Researcher: The target is a bacterial S4 domain protein: MRLDKFLKLYRIIKRRTLAQQACDDGFVLVNGRPAKSGKELSQNDEVTVNFTQAGNRVRVKILRLRDGNVVSPEDISVTEEKLQ

The starting binder is an antibody Fv: VH: QVQLVQSGAEVKKPGSSVKVSCKASGGTSIILSLSWVRQAPGQGLEWMGWIDRLQDKTNYAQKFQGRVIITADESSNTAYMELNSLKSEDTAVYYCAKPRRPKSGEQGYHYANGLEIWGQGTMVTVSS VL: DIVLTQTPLSLPVSLGDQASISCRSSQSLLGSDGNTYLHWYLQKPGQSPKLLIYKVSNRASGVPDRFSGSGSGTDFTLKISRVEAEDLGVYFCSQGLIRGRPTFGAGTKLELK

Co-folded model of the target and the binder:
Amino acid sequence: MRLDKFLKLYRIIKRRTLAQQACDDGFVLVNGRPAKSGKELSQNDEVTVNFTQAGNRVRVKILRLRDGNVVSPEDISVTEEKLQ
Amino acid sequence: QVQLVQSGAEVKKPGSSVKVSCKASGGTSIILSLSWVRQAPGQGLEWMGWIDRLQDKTNYAQKFQGRVIITADESSNTAYMELNSLKSEDTAVYYCAKPRRPKSGEQGYHYANGLEIWGQGTMVTVSS
Amino acid sequence: DIVLTQTPLSLPVSLGDQASISCRSSQSLLGSDGNTYLHWYLQKPGQSPKLLIYKVSNRASGVPDRFSGSGSGTDFTLKISRVEAEDLGVYFCSQGLIRGRPTFGAGTKLELK
């Protein structure tokens, strides 16, 4: 599953076009490294989104990766923290 | 390279409102994050507020709370700053500015707080 | 809000002089990621501000190496090793902490004696 599709489907970023731009602008990490919007994700990957303007960070651990557009909250583990 | 192009100079009467536009051009980038900064004649820079499209948030400096409205239109890639109840002390150049994009190889969670791309400025004159 | 205090407010120089501008923050600008979010801008007469130095010591694109930034915690310095005519203008320090509101120093006018 592409990174930009993942971010939209799991409602981390509400629009796919915004997710693509967030990746291009360097707000999104996969396993601690900046990732392009088209990166293919795997089970156990950690996706981090740094909302630097708003001052929070969201970490998403992928527990299960599905084919298609149907997702479950149990597919991922989400941690949110405030950036100092 | 993205450029920020602002609307033209305006002359306003006290008590009126002004709406300044800021359009991103010269690229395919969507405005995700934008700040508005003003500078009164002979004075320093004063941050007014920012918009964050990723989380649909705005934040305004306390001085402008209740008078400023910052919006963005994704379809035209244009942001707006509206300042209401204008006073003579609101006479200033108004800038839009975009934060820097993290460079390849920057470590950590790579957020940019420096304002790298600035519009040309819009002079707003409030005359009694 | 974080207050940034610049000194001096006016810095008369001759071309070729070394110049040093101070910025002091009311609280630490060290982020939880280990970065320090202190930036420097130059505004030349009639122009928009231009980002000069970001995160204390990193020169923005196209900025000559005669500009250097340093400091930590609450105390920061911008140095110009040899002032040229194109360096004249007003220098602002700025901070942008995560979840914080950006603030600016009052500016330092670099001008000829």
């Amino acid at each position: 599953m592409r990174l930009d599709k993942f971010l939209k489907l799991y409602r981390i970023i509400k629009r796919r076009t915004l997710a693509q731009q967030a990746c291009d602008d360097g707000f999104v990490l996969v396993n601690g490294r900046p990732a392009k919007s088209g990166k293919e994700l795997s089970q156990n990957d950690e996706v981090t989104v740094n909302f630097t303007q708003a001052g929070n960070r969201v970490r998403v651990k992928i527990l299960r990766l599905r084919d298609g557009n149907v997702v479950s909250p149990e597919d991922i583990s989400v941690t949110e923290e405030k950036l100092q | 390279q993205v450029q920020l192009v602002q609307s033209g100079a305006e002359v306003k009467k006290p008590g009126s409102s002004v709406k300044v536009s800021c359009k991103a051009s010269g690229g395919t980038s969507i405005i995700l994050s934008l700040s508005w900064v003003r500078q009164a004649p002979g004075q320093g820079l004063e941050w007014m507020g920012w918009i964050d499209r990723l989380q649909d948030k705005t934040n305004y400096a306390q001085k402008f709370q209740g008078r400023v409205i910052i919006t963005a239109d994704e379809s035209s890639n244009t942001a707006y700053m509206e300042l209401n109840s204008l006073k003579s002390e609101d006479t200033a150049v108004y800038y839009c500015a975009k934060p820097r994009r993290p460079k390849s190889g920057e470590q950590g969670y790579h957020y940019a707080n420096g304002l790298e791309i600035w519009g040309q400025g819009t002079m707003v004159t409030v005359s009694s | 809000d974080i207050v940034l205090t610049q000194t001096p407010l006016s810095l008369p120089v001759s071309l070729g002089d070394q110049a040093s501008i101070s910025c002091r923050s009311s609280q630490s600008l060290l982020g939880s990621d280990g970065n320090t979010y202190l930036h420097w801008y130059l505004q030349k007469p009639g122009q928009s501000p231009k980002l000069l130095i970001y995160k204390v010591s990193n020169r923005a694109s196209g900025v000559p190496d005669r500009f250097s930034g340093s400091g930590s915690g609450t105390d920061f310095t911008l140095k110009i090793s040899r002032v040229e005519a194109e360096d004249l203008g007003v220098y602002f320090c700025s901070q942008g902490l995560i979840r914080g509101r950006p603030t600016f120093g009052a500016g330092t006018k670099l001008e000829l004696k």

How does it sit?

Modeller: Every structure here is computed, and every verdict on binding comes from a prediction, not a measurement. H: and L: mark the binder's heavy and light chains, numbered sequentially along each; residues without a prefix are the target's.

CDR-H1 lies against Q21, F27 and Q53. In CDR-H2, H:L54 nestles among I13, L18, A22 and F51. H:R101 in CDR-H3 forms a salt bridge with D25, as framework H:E74 does with R15. The light chain meets the target's tail, around L83 and Q84.

Researcher: The first trial pairs H:L32N with H:G108Y. The CDR-H1 leucine rests on Q21 and F27, while the CDR-H3 glycine has no lasting contact. Does the binder attach better?

Modeller: It is predicted to attach far less well, and the model cannot place it reliably. Losing the leucine's packing or crowding CDR-H3 with a ring could be responsible. The start remains the working design.

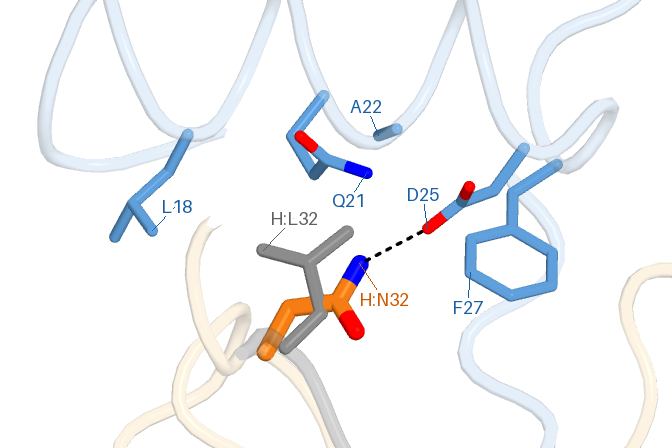
H:L32N beside target Q21, D25 and F27, with the old side chain gray, the new one orange and target residues blue. Dashes in these pictures mark polar contacts in a single prediction; some don't hold up in repeat predictions, and the text doesn't count them.

Researcher: Next come H:P102I, where the CDR-H3 proline grazes D25 and G26, and L:S32G, where the CDR-L1 serine grazes L83 and Q84. Does recognition improve?

Modeller: Predicted recognition improves, and both changes enter the working design. The isoleucine makes no steady contact and H:W50 leaves A54, but L:G32 gains a backbone-to-backbone hydrogen bond with Q84. Glycine's flexibility may allow that approach, though this trial cannot separate the changes.

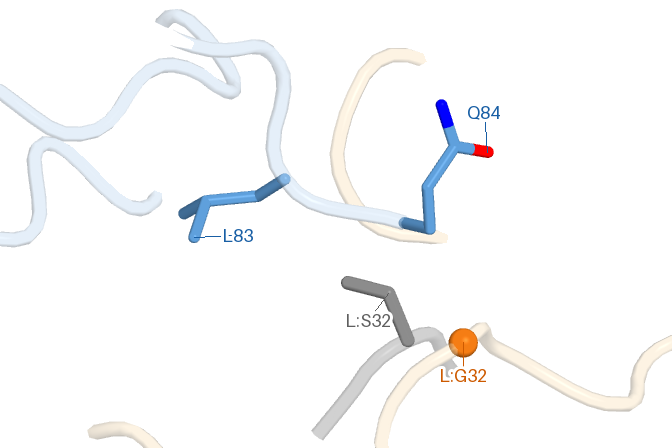
L:S32G near target L83 and Q84.

Researcher: L:L97G removes a CDR-L3 side chain that has no regular contact with the target. Does that help binding, or is it a liability?

Modeller: It is a large predicted liability, leaving no dependable pose, and is dropped. Target contacts don't explain this. The leucine may support the binder's own loops, which glycine could loosen.

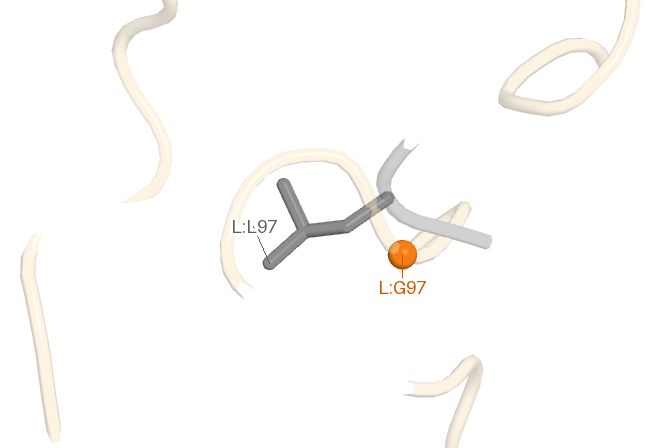
L:L97G, with no target residue near enough to draw.

Researcher: In CDR-H1, H:L32 now lies against Q21, D25 and F27, and H:S33 hydrogen-bonds to Q53. With H:L32D and H:S33F, would binding get stronger?

Modeller: It is expected to get much stronger, and both changes are kept. H:F33 packs against Q53, while H:W50 and H:D52 leave that residue. H:W50 regains A54, H:I30 reaches L18 and H:Q55 hydrogen-bonds to N56, though H:L54 loses A22. Oddly, H:D32 sits near the like-charged D25. The pair may reseat the loops favorably enough to outweigh that repulsion, but neither change alone can take the credit.

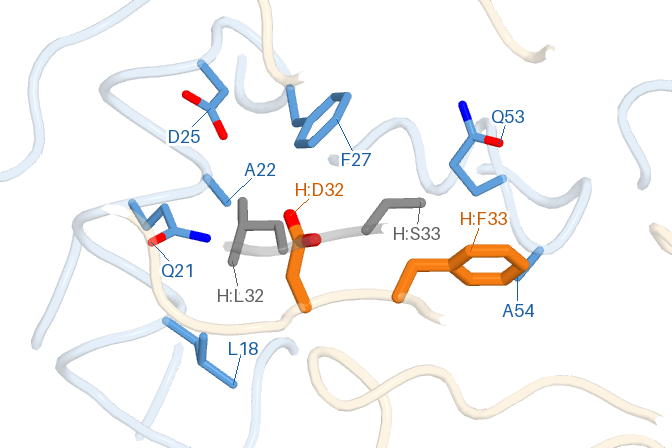
H:L32D and H:S33F among target Q21, D25, F27 and Q53.

Researcher: H:I102P restores the proline where isoleucine only brushes D25. How does its affinity compare with the working design's?

Modeller: It outperforms the working design in the prediction and replaces it. The proline packs against D25 and F27, and its rigid ring probably steadies the loop beside H:R101. This hints that L:S32G drove the earlier gain, although CDR-H1 has changed since.

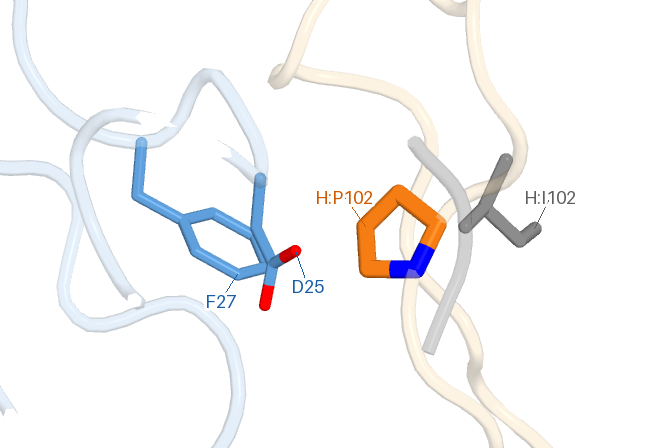
H:I102P by target D25 and F27.

Researcher: Rate H:I31R, at a CDR-H1 position that lightly touches L18.

Modeller: Very harmful, by the prediction, so isoleucine stays. Arginine does pack against L18, but H:I30 loses both its own contact there and its backbone hydrogen bond to Q21, and H:D32 moves away from D25. The long, charged side chain seems to displace the loop from the target's helix.

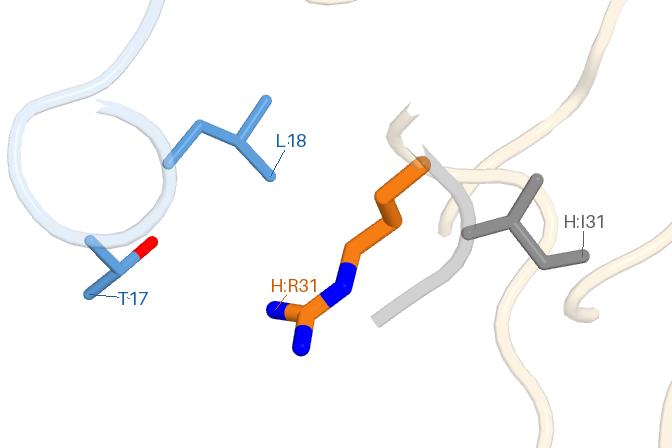
H:I31R near target T17 and L18.

Researcher: L:D33 in CDR-L1 just reaches Q84. Does the binder attach better with L:D33W?

Modeller: It is modelled as attaching about as before, so the change is not adopted. Tryptophan spreads over N50, T52 and L83, and the H:G108 backbone gains a hydrogen bond to T52. There is evidently room for bulk, but the contacts don't explain why it brings no gain.

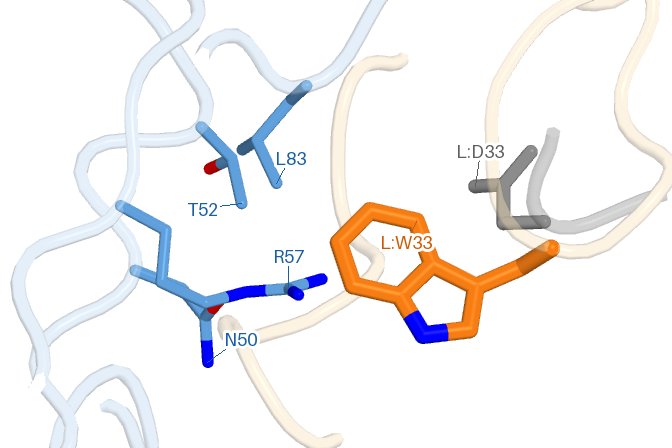
L:D33W with target N50, T52 and L83.

Researcher: H:D32N removes the negative charge close to D25. Does it improve recognition?

Modeller: Computed recognition worsens sharply, with no trustworthy pose, so aspartate stays. Simple charge repulsion would suggest the opposite. Both variants with asparagine here lose their pose, whereas leucine and aspartate each allow one. Perhaps the position influences loop shape, but the contacts leave the cause open.

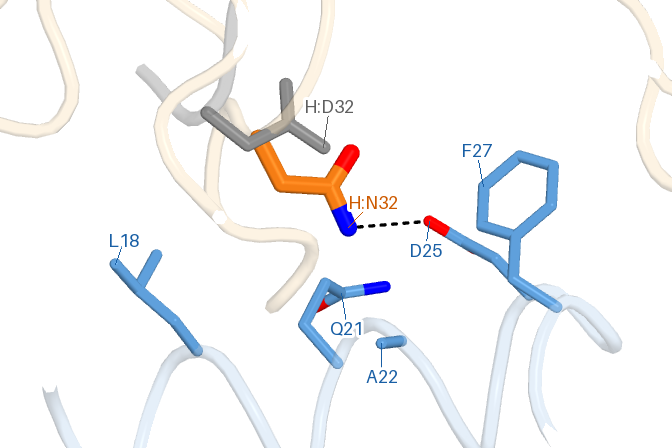
H:D32N near target Q21, D25 and F27.

Researcher: L:G31S adds a small side chain where CDR-L1 skims Q84. Improvement or liability?

Modeller: Neither; it is predicted to be neutral, and glycine remains. Serine skims Q84 too, so this peripheral position probably asks little of either residue.

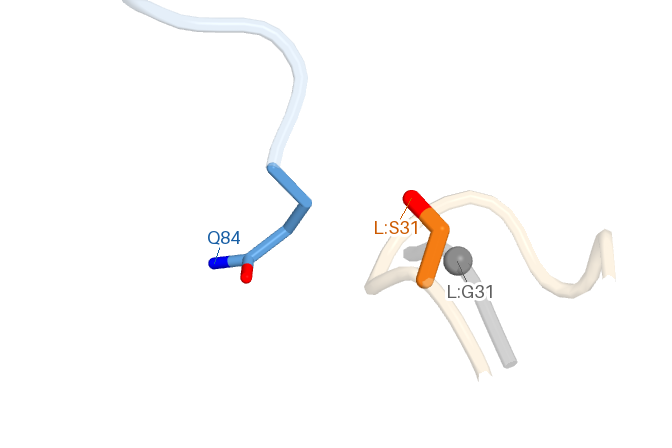
L:G31S beside target Q84.

Researcher: H:Q55 in CDR-H2 lies on F51 and hydrogen-bonds to N56, and H:Y109 in CDR-H3 rests on L29 and N50. Would H:Q55P with H:Y109D strengthen binding?

Modeller: Predicted binding weakens greatly, the pose becomes uncertain, and neither is kept. Proline lacks the glutamine's hydrogen-bonding side chain and constrains the backbone, while aspartate puts a charge where a ring covered a leucine. Either could account for it.

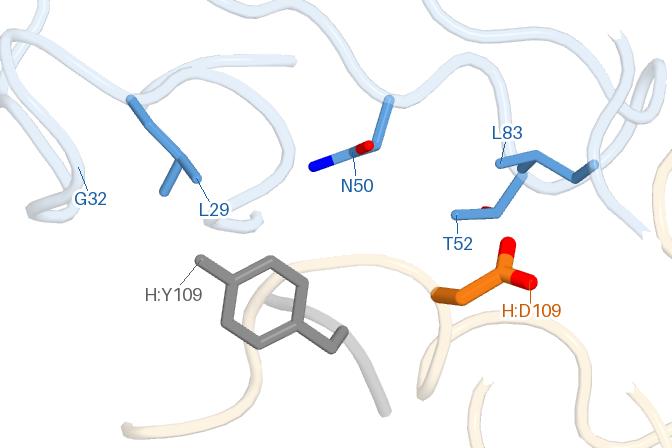
H:Y109D laid onto the earlier design's pose, near target L29, N50 and T52.

Researcher: Now H:I30T with H:Q55F. The isoleucine contacts L18 and its backbone bonds to Q21; the glutamine still meets F51 and N56. How does affinity compare?

Modeller: Its predicted affinity falls far short of the working design's, which stands. No convincing pose emerges. Threonine offers L18 less hydrophobic surface, and phenylalanine cannot hydrogen-bond to N56, so both are plausible causes.

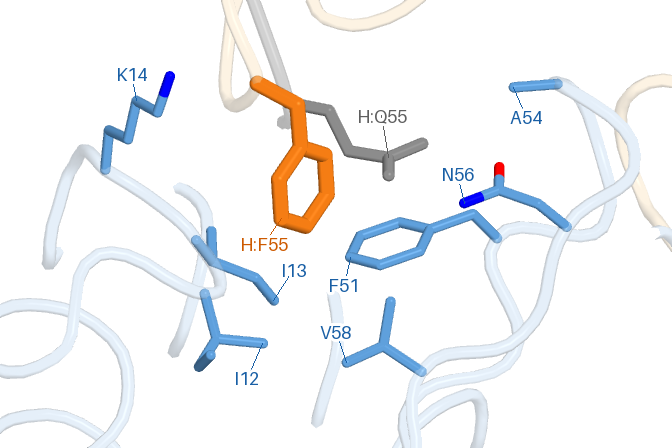
H:Q55F laid onto the earlier design's pose, near target F51, A54 and N56.

Researcher: Rate H:S29T, where the CDR-H1 serine grazes Q21, together with H:Q55Y at that same F51 and N56 site.

Modeller: Most likely very harmful, according to the model, and both are set aside. Threonine still grazes Q21. Tyrosine contacts F51, A54, N56 and E80, hydrogen-bonding to E80, while H:F33 gains F27 and H:W50 and H:D52 return to Q53. However, H:L54 loses I13 and its backbone hydrogen bond with K14, and H:R101 leaves Q21. The ring may lever the binder off more valuable contacts, though threonine could contribute.

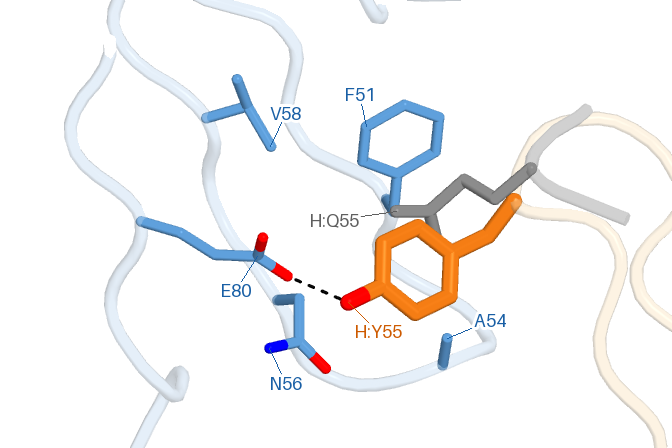
H:Q55Y among target F51, A54, N56 and E80.

Researcher: H:D56 in CDR-H2 lies against K14, and L:I98 in CDR-L3 brushes T52. Does the binder attach better after H:D56E and L:I98V?

Modeller: Predicted attachment is about the same, and the working design is unchanged. Glutamate stays against K14, and valine meets Q84. The H:Q55 backbone gains a hydrogen bond to K14, while L:R99 comes against the like-charged K82. These conservative swaps may matter little, or their effects may cancel.

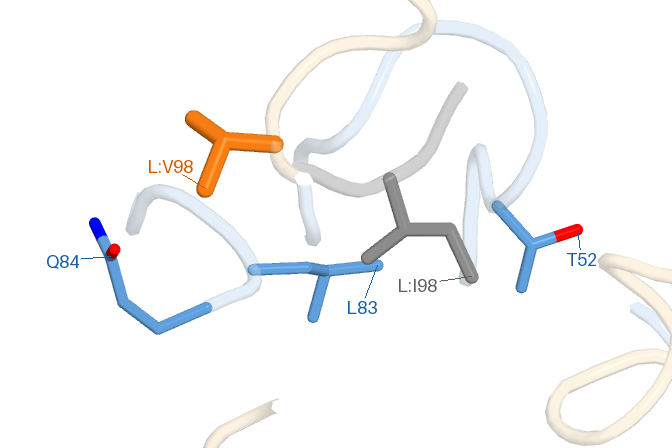
L:I98V near target T52, L83 and Q84.

Researcher: H:F33 sits on Q53, and H:R101 lies along Q21 and D25, forming its salt bridge. Do H:F33L and H:R101K improve recognition?

Modeller: Modelled recognition is far worse, with no reliable placement, so both are discarded. Leucine stays hydrophobic and lysine stays positive, but the flat ring and the forked guanidinium group are gone. Shape probably matters at one or both positions.

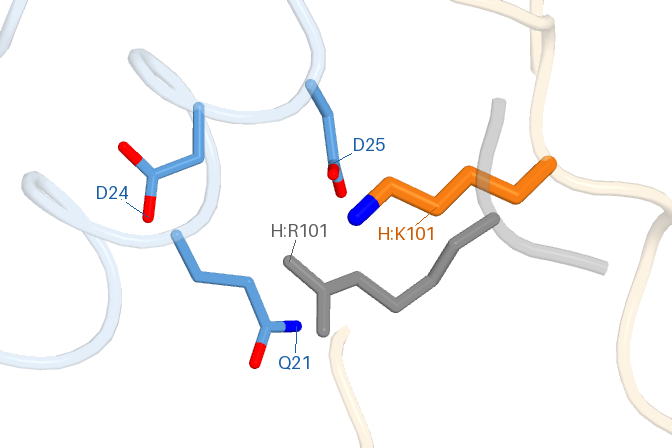
H:R101K laid onto the earlier design's pose, near target Q21, D24 and D25.

Researcher: H:L54 contacts I13, L18 and F51 and bonds backbone to backbone with K14; H:Y109 covers L29 and N50. Are H:L54V and H:Y109L an improvement or a liability?

Modeller: Together they are a large predicted liability and are not kept. Valine retains I13, F51 and the backbone bond but misses L18. H:L109 contacts L83 instead of L29 and N50. H:F33 gains A54 and H:D56 forms a salt bridge with K14, which apparently cannot make up for the packing that the smaller side chains give up.

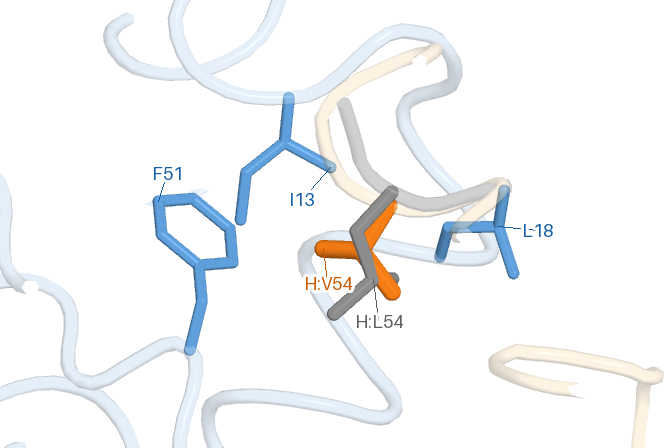
H:L54V among target I13, L18 and F51.

Researcher: Which design is best overall?

Modeller: The one carrying H:L32D, H:S33F and L:S32G, with the original H:P102 restored. It is predicted to bind far better than the start, with a confidently modelled interface: VH: QVQLVQSGAEVKKPGSSVKVSCKASGGTSIIDFLSWVRQAPGQGLEWMGWIDRLQDKTNYAQKFQGRVIITADESSNTAYMELNSLKSEDTAVYYCAKPRRPKSGEQGYHYANGLEIWGQGTMVTVSS VL: DIVLTQTPLSLPVSLGDQASISCRSSQSLLGGDGNTYLHWYLQKPGQSPKLLIYKVSNRASGVPDRFSGSGSGTDFTLKISRVEAEDLGVYFCSQGLIRGRPTFGAGTKLELK

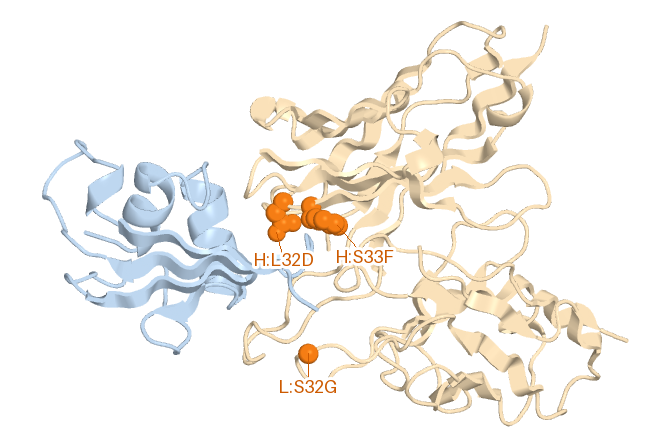
The whole final complex, target pale blue and binder pale orange, with side chains that differ from the start as orange spheres.

Researcher: What does this target want from a binder?

Modeller: The predictions favor an interface carried mainly by the heavy chain. They favor leucine at H:54 spanning I13, L18 and F51, with glutamine at H:55 bonding to N56. In CDR-H1 they favor isoleucines at H:30 and H:31 by the L18 helix, and aspartate at H:32 paired with phenylalanine at H:33 against Q53. In CDR-H3, they favor arginine at H:101 for D25, proline at H:102 against F27, and tyrosine at H:109 over L29 and N50. Glycine at L:32 suits the backbone bond to Q84. Several of these preferences rest on paired changes, so their individual weights are uncertain.

The predictions argue against asparagine at H:32, arginine at H:31 and glycine at L:97, and, less directly, against rings at H:55 or smaller residues at H:54 and H:109. The changes at L:31, L:33, L:98 and H:56 offer no predicted gain. Above all, avoid adding contacts at the cost of those around I13, K14, L18 and Q21.